# Tuning a nanobody against a DNA ligase

The starting design is a nanobody that sits mainly on surface loops of an ATP-dependent DNA ligase from Hyphomicrobiales, possibly one domain of the enzyme.

Target: MQSEAFFIVGYEMSSVFSAGFGLLVLGAYRGADLVHVGSVGTGFKEAEAVRLRKMLDKLRWKRKQPPLPYSGGADVVWVEPTLIAEIEFRAWTADGKLRHPSYKGLRERQDNADVFRLD

Starting design: EVQLVESGGGLVKPGGSLRLSCAASGFTDEILIMAWFRQAPGKEREFVSAIFSDGDTSYVDSVKGRFTISRDNAKNSLYLQMNSLRAEDTAVYYCAAEVKEEKTYSLKAYWGQGTLVTVSS

Here is the predicted structure of the unmutated complex.
């Protein structure tokens, strides 16, 4: 079991929980490039998910191009990569994604030394 | 094959109770959320209640204190205990489950066929 901090780069709307989200989309930098490292759908209390959704909706990504290359299906609402989530996970997959990630809490970007980097 | 099958609907007088069940089968991905929705005649489907993978629950305000959602992980079943029923609760009730699909890294939702609840004098 490993724990690292990643940027929140978007969320995927839920069909059954409209006030929150179904997944947070996570990213990490490799050099100057932001890379998709996985998506997390567990570890949220209902009230925190609702509160986080309101914060994310104020951080909407303004450009046409997503903030990172993304090959997932679904409607992602992209956000500026400023909020940092603490994530617990089992391992890295062979294709460089988080295996079994769980959300542990929101961090602020006050200490970038703690944010995971791919390089 | 993934299936959600609701049961327990029926006719009940105002003030009465019903318990809905939803049997889930065929799921290979982790279920993130299970939920009940309802659709009254001529109206859009509306949220009733959800239960999250950590056991936390959510309810629409009009059912708080009257309805209780629960899940039995051993039986892979979802329940809705409905007490103090009102005419306004008359609807087809749908079970839903939302999973993280590992192949696509995205959400997928599954819906049951519905069970009719009629609250009438």
């Amino acid at each position: 079991m490993q724990s690292e901090a990643f940027f929140i780069v978007g969320y995927e709307m839920s069909s059954v929980f409209s006030a929150g989200f179904g997944l947070l989309v996570l990213g990490a930098y490799r050099g100057a490039d932001l890379v998709h490292v996985g998506s997390v759908g567990t570890g949220f209390k209902e009230a925190e998910a609702v509160r986080l959704r309101k914060m994310l909706d104020k951080l909407r990504w303004k450009r046409k191009q997503p903030p990172l290359p993304y090959s997932g299906g679904a409607d992602v609402v992209w956000v500026e990569p400023t909020l940092i989530a603490e994530i617990e996970f089992r391992a890295w997959t062979a294709d460089g994604k988080l295996r079994h990630p769980s959300y542990k809490g929101l961090r602020e970007r006050q200490d970038n030394a703690d944010v995971f980097r791919l390089d | 094959e993934v299936q959600l099958v609701e049961s327990g609907g029926g006719l009940v007088k105002p003030g009465g109770s019903l318990r809905l069940s939803c049997a889930a089968s065929g799921f290979t991905d982790e279920i993130l959320i299970m939920a009940w929705f309802r659709q009254a005649p001529g109206k859009e489907r509306e949220f009733v209640s959800a239960i999250f993978s950590d056991g936390d629950t959510s309810y629409v305000d009009s059912v708080k204190g009257r309805f209780t959602i629960s899940r039995d992980n051993a039986k892979n079943s979802l329940y809705l205990q409905m007490n103090s029923l009102r005419a306004e609760d008359t609807a087809v009730y749908y079970c839903a489950a939302e999973v993280k699909e590992e192949k696509t890294y995205s959400l997928k939702a599954y819906w049951g066929q519905g069970t009719l609840v009629t609250v009438s004098s």

Numbering runs sequentially along each chain, without an antibody scheme. Every structure and outcome here is computed, not measured.

Binder I33, F37, E98 and W111 gather around target V16, while L32 rests on target G41. CDR2 meets target F17, K45 and E46, and CDR3 reaches across target E12, S14, L23, S39 and K97.

All mutations are in the binder. Each mutant is made from the running best, initially the starting design, and replaces it only by ranking better.

## I33→D

What does aspartate do at this CDR1 position?

Prediction: I33→D ranks far worse. Isoleucine lies against target V16 and F17, whereas the mutant has no reliable pose. Burying a charge against these hydrophobic residues is probably costly.

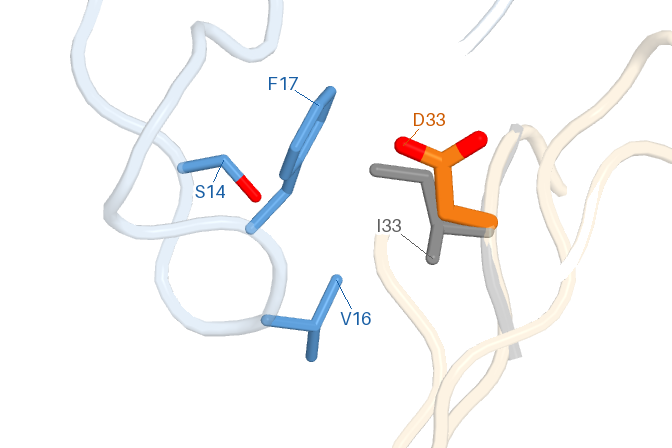
I33→D near target S14, V16 and F17, with the old side chain gray, the new one orange and target residues blue. Only one of the repeated predictions is pictured each time, with dashes for its possible hydrogen bonds; the text follows the consensus of the predictions, so the two can differ.

## L32→Y

How does an aromatic ring fare next door?

Prediction: L32→Y is expected to reduce affinity sharply. Leucine rests on target G41, and with tyrosine the complex becomes uncertain. Glycine lets a partner approach the backbone closely, perhaps leaving too little room for a ring.

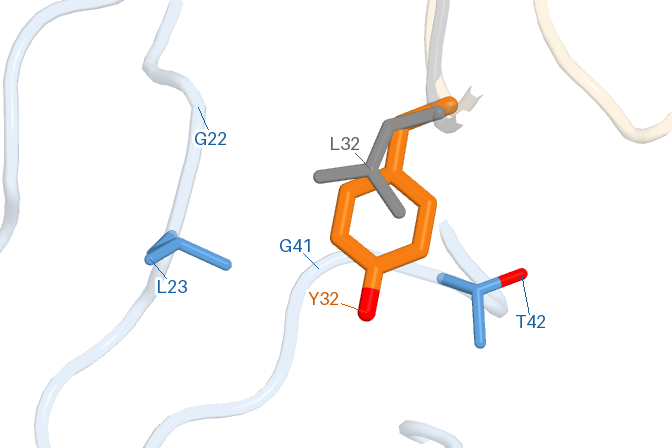
L32→Y near target G22, L23, G41 and T42.

## S106→H/L107→R

What happens with histidine and arginine in CDR3?

Prediction: The pair is predicted to be very damaging. S106 only grazes the target, but L107 nestles against target E12, G22 and L23, its backbone hydrogen-bonding to E12. No dependable pose emerges. Arginine may suit that spot poorly, though either mutation could be responsible.

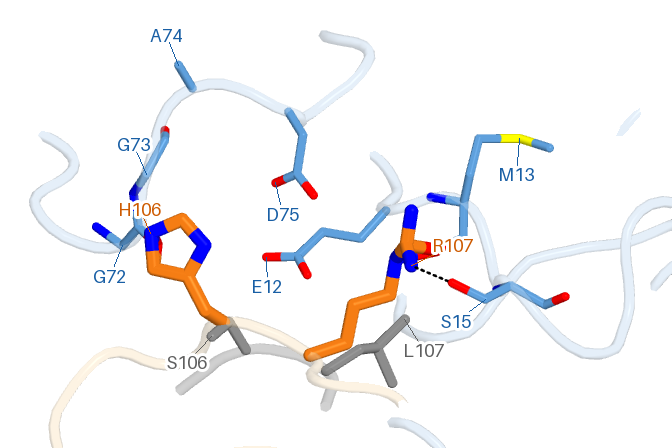
S106→H/L107→R near target E12, M13, S15, G73 and A74.

## S58→A/K100→L

How do nonpolar replacements in CDR2 and CDR3 fare?

Prediction: This mutant ranks worse. Alanine still touches target E46 and leucine target L23, but the hydrogen bonds to target E46 and the S39 backbone disappear, plausibly explaining the decline. Binder I33 also loses target F17.

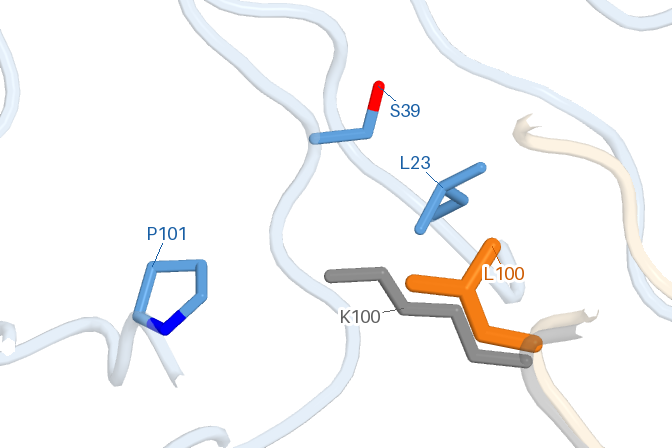
K100→L near target L23, S39 and P101.

## L32→I/S58→D

What about isoleucine in CDR1 with aspartate in CDR2?

Prediction: Predicted binding is reduced. I32 keeps the contact with target G41, and binder E30 gains one with target T42. However, D58 puts a negative charge beside target E46, where serine made a hydrogen bond. Repulsion is a likely contributor.

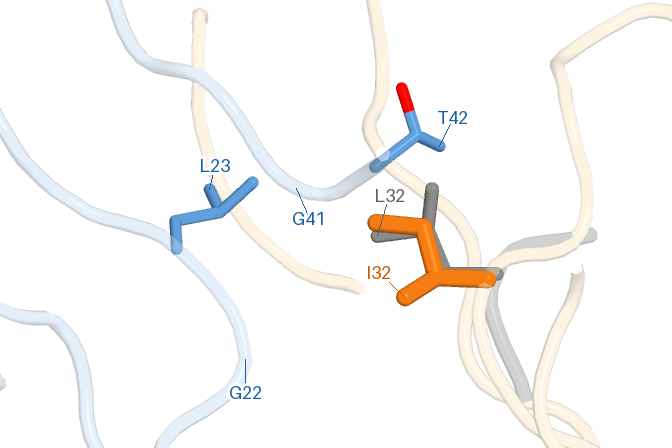
L32→I near target G22, L23, G41 and T42.

## S58→N/K100→T

What do neutral polar replacements do at these positions?

Prediction: They are predicted to diminish binding greatly. S58 and K100 hydrogen-bond to target E46 and the S39 backbone, respectively, and the mutant cannot be placed with confidence. Polarity alone may not substitute for side chains of suitable length.

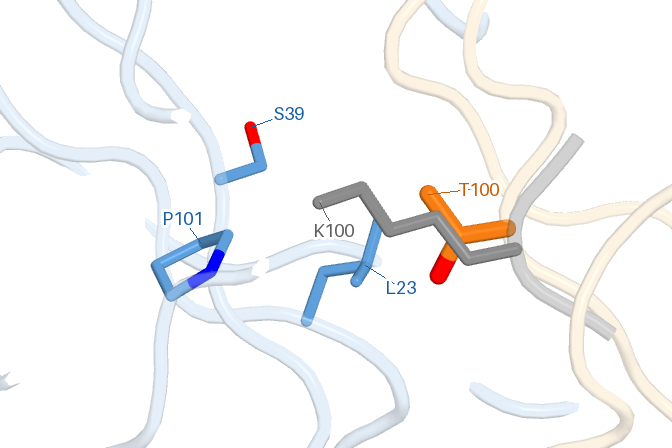
K100→T near target L23, S39 and P101.

## L32→Y/L107→P

How does tyrosine in CDR1 combine with proline in CDR3?

Prediction: The combination ranks far worse, with no settled pose. Proline lacks a backbone NH and might disrupt the hydrogen bond to target E12. Since L32→Y alone already ranks far worse, proline's share is unknown.

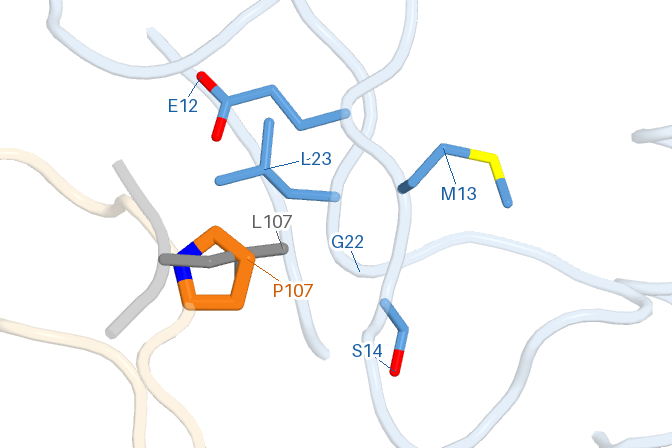
L107→P near target E12, M13, S14, G22 and L23.

## S58→D/L107→V

What if aspartate at 58 comes with valine at 107?

Prediction: Predicted binding is greatly reduced, and the binder's placement is unclear. Aspartate may again repel target E46, while the shorter valine may not reach target G22 and L23 as leucine does.

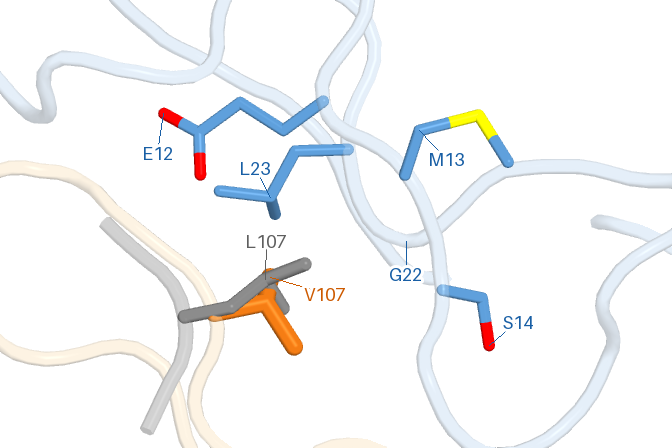
L107→V near target E12, M13, S14, G22 and L23.

## F52→V

What does a smaller hydrophobic residue do in CDR2?

Prediction: F52→V is expected to reduce affinity. Phenylalanine spans target F17 and E46, whereas valine makes no lasting contact, and binder S58 stops packing against target E46. The ring seems to supply needed reach.

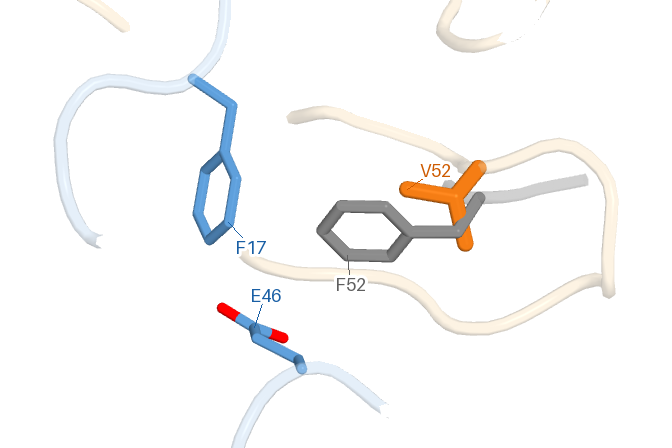
F52→V near target F17 and E46.

## D56→H

How does histidine fare in place of this CDR2 acid?

Prediction: D56→H is predicted to be tolerated, ranking about the same. Both residues lean on target K45 and hydrogen-bond to the E46 backbone, so the charge appears dispensable. Binder L32 gains target L23, while the binder-to-target contacts I33–F17 and F52–E46 and the D54–K45 salt bridge are lost.

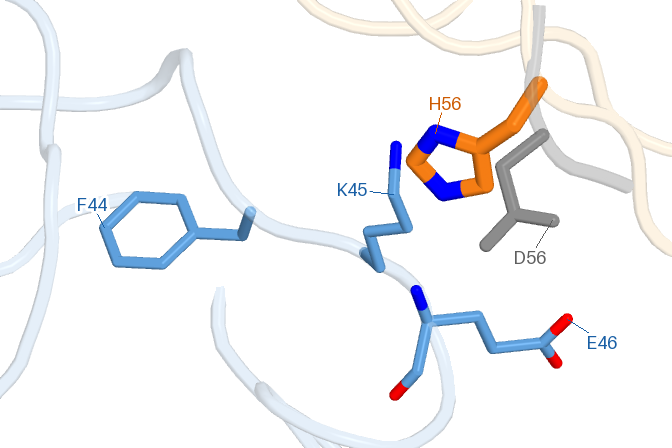
D56→H near target F44, K45 and E46.

## E98→N/S106→Y

What follows from asparagine and tyrosine in CDR3?

Prediction: This mutant ranks far worse and yields no trustworthy pose. E98 hydrogen-bonds to target S14 and the S15 backbone. Asparagine may be too short for that, or tyrosine may crowd a site that serine hardly touches.

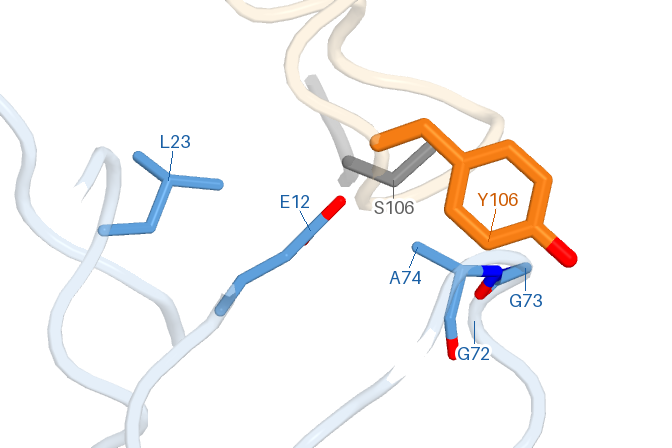
S106→Y, laid onto the earlier design's pose, near target E12, L23, G72, G73 and A74.

## L32→S/S106→M

What if position 32 shrinks while 106 grows?

Prediction: Predicted binding is essentially unchanged. S32 only brushes target G41 and T42, while M106 settles against target G73 and A74. Packing gained in CDR3 may offset packing lost in CDR1.

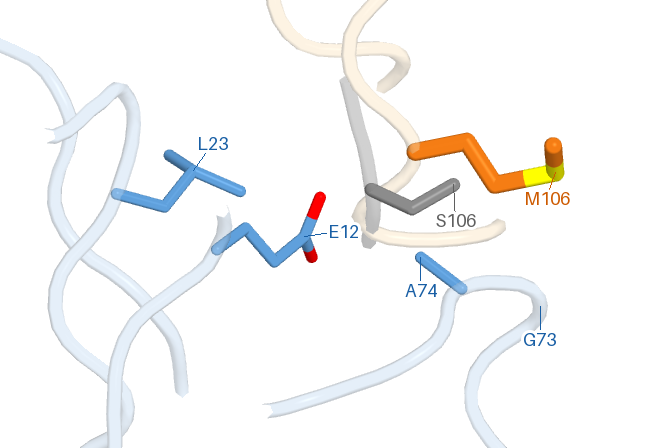
S106→M near target E12, L23, G73 and A74.

## L32→G/Y105→G

How do glycines in CDR1 and CDR3 fare?

Prediction: The pair ranks better and becomes the running best. Packing of L32 on target G41 and Y105 on target K97 gives way to glancing contacts. Binder E30 gains target T42 and F52 gains target F44, while I33 loses target F17. Removing bulk may let the loops settle differently.

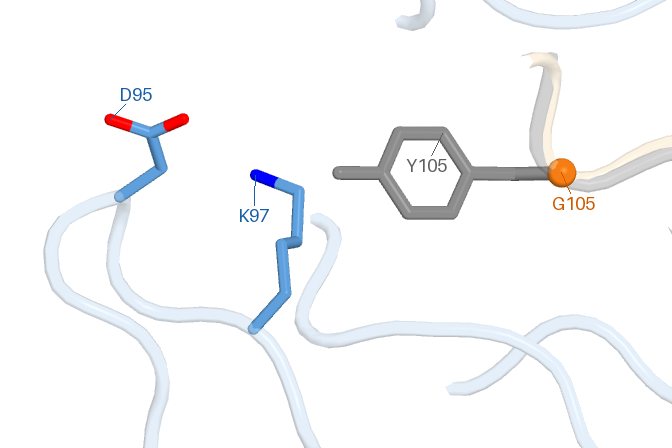
Y105→G near target D95 and K97.

## E30→N/F52→W

What do an amide in CDR1 and a larger ring in CDR2 do?

Prediction: They are predicted to diminish binding strongly. N30 gives up the contact with target T42. W52 keeps target F17 and E46 but loses F44, and binder K100 stops packing against target S39. Neither mutation can be blamed alone.

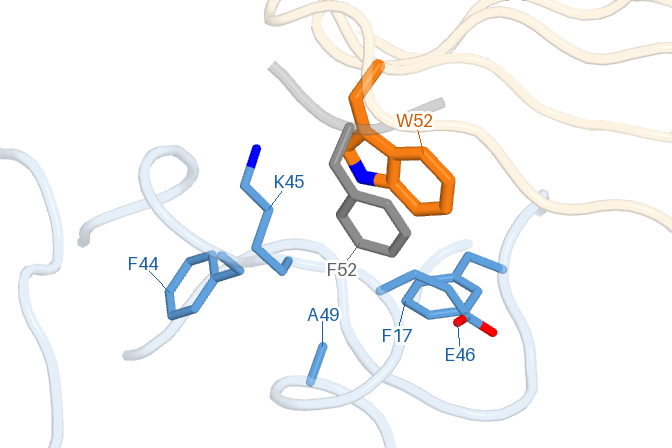
F52→W near target F17, F44, K45, E46 and A49.

## G32→L

What happens when leucine returns to CDR1?

Prediction: G32→L is expected to enhance affinity and is carried forward. Leucine lies against target L23 and G41, probably filling space that glycine leaves empty. Binder I33 regains target F17, although the contacts with target T42 and F44 go. The running best now differs from the start only by Y105→G, which isolates that mutation as favorable.

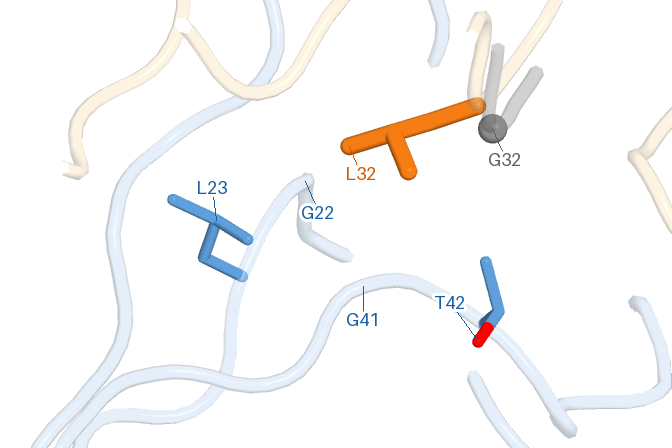
G32→L near target G22, L23, G41 and T42.

## D54→S/T57→A

How do two smaller side chains in CDR2 fare?

Prediction: Predicted binding is improved, and both mutations join the running best. Position 54 trades a salt bridge with target K45 for a hydrogen bond to the target F44 backbone. Position 57 skims target E46 either way, and binder I33 loses target F17. Serine may be cheaper to desolvate than aspartate, but its effect is not isolated.

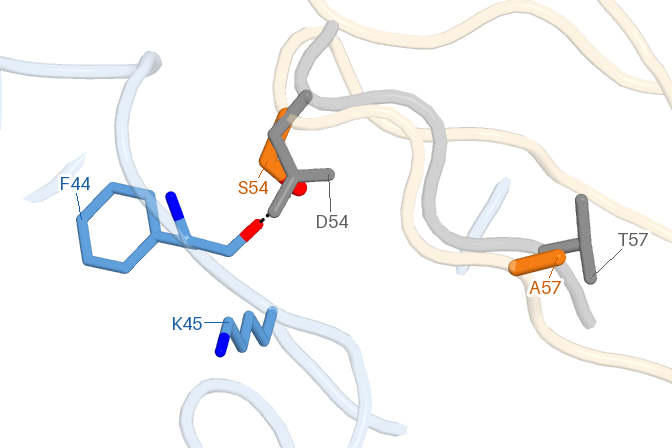
D54→S/T57→A near target F44 and K45.

## S54→D/A96→G

What if aspartate returns to 54 alongside a glycine in CDR3?

Prediction: The mutant ranks far worse. The salt bridge with target K45 replaces the backbone hydrogen bond, and G96 loses alanine's faint touch on target V16. Binder A35 now meets that valine, while E98 loses a hydrogen bond to target S15. Undoing the serine contact or loosening the base of CDR3 could each contribute.

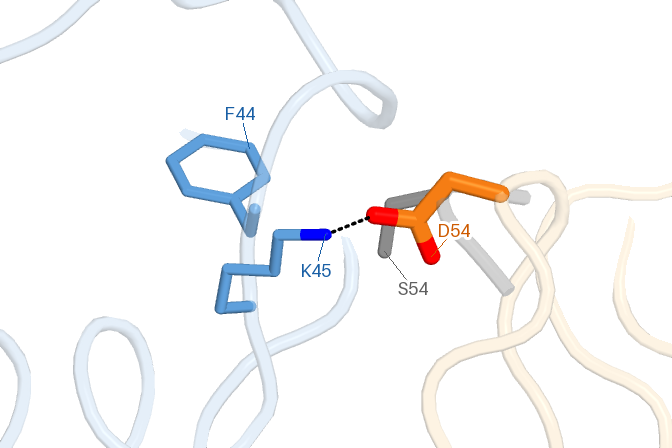
S54→D near target F44 and K45.

## K100→H/E102→L

What comes of replacing two CDR3 charges?

Prediction: The pair ranks about the same and is not kept. Histidine lies against target L23 and S39, perhaps compensating for lysine's lost hydrogen bond to the S39 backbone. Position 102 makes no persistent contact before or after.

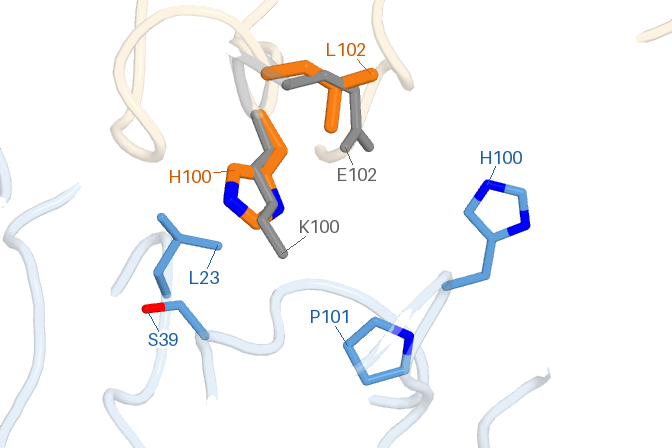
Binder K100→H/E102→L near the target's L23, S39, H100 and P101.

## The overall best

The best design carries D54→S/T57→A/Y105→G. It ranks far better than the start, and its interface is predicted with confidence.

Final design: EVQLVESGGGLVKPGGSLRLSCAASGFTDEILIMAWFRQAPGKEREFVSAIFSSGDASYVDSVKGRFTISRDNAKNSLYLQMNSLRAEDTAVYYCAAEVKEEKTGSLKAYWGQGTLVTVSS

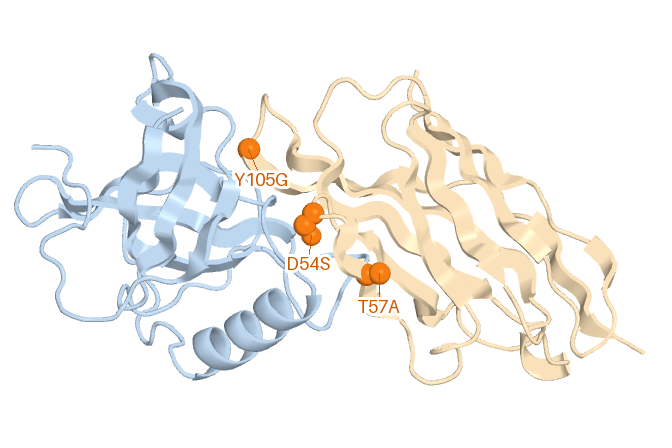
The final complex, with the target pale blue, the binder pale orange and side chains that differ from the start as orange spheres.

## What this target wants

The predictions favor hydrophobic cover for the target's loops: binder I33, F37 and W111 around target V16, phenylalanine at 52 against target F17 and E46, and leucines at 32 and 107 beside target L23.

They also favor hydrogen bonds, many to the target's backbone. Binder E98 engages target S14 and S15, K100 reaches target S39, and S106 and the L107 backbone hold target E12. In CDR2, S54, D56 and S58 line target F44 to E46. Glycine is preferred to tyrosine at 105, serine at 54 is favored together with alanine at 57, and histidine appears acceptable at 56 or 100.

Single mutations argue against aspartate at 33, tyrosine or glycine at 32, and valine at 52. With less certainty, paired mutations warn against an acid at 58, tryptophan at 52, and replacing E98 or L107.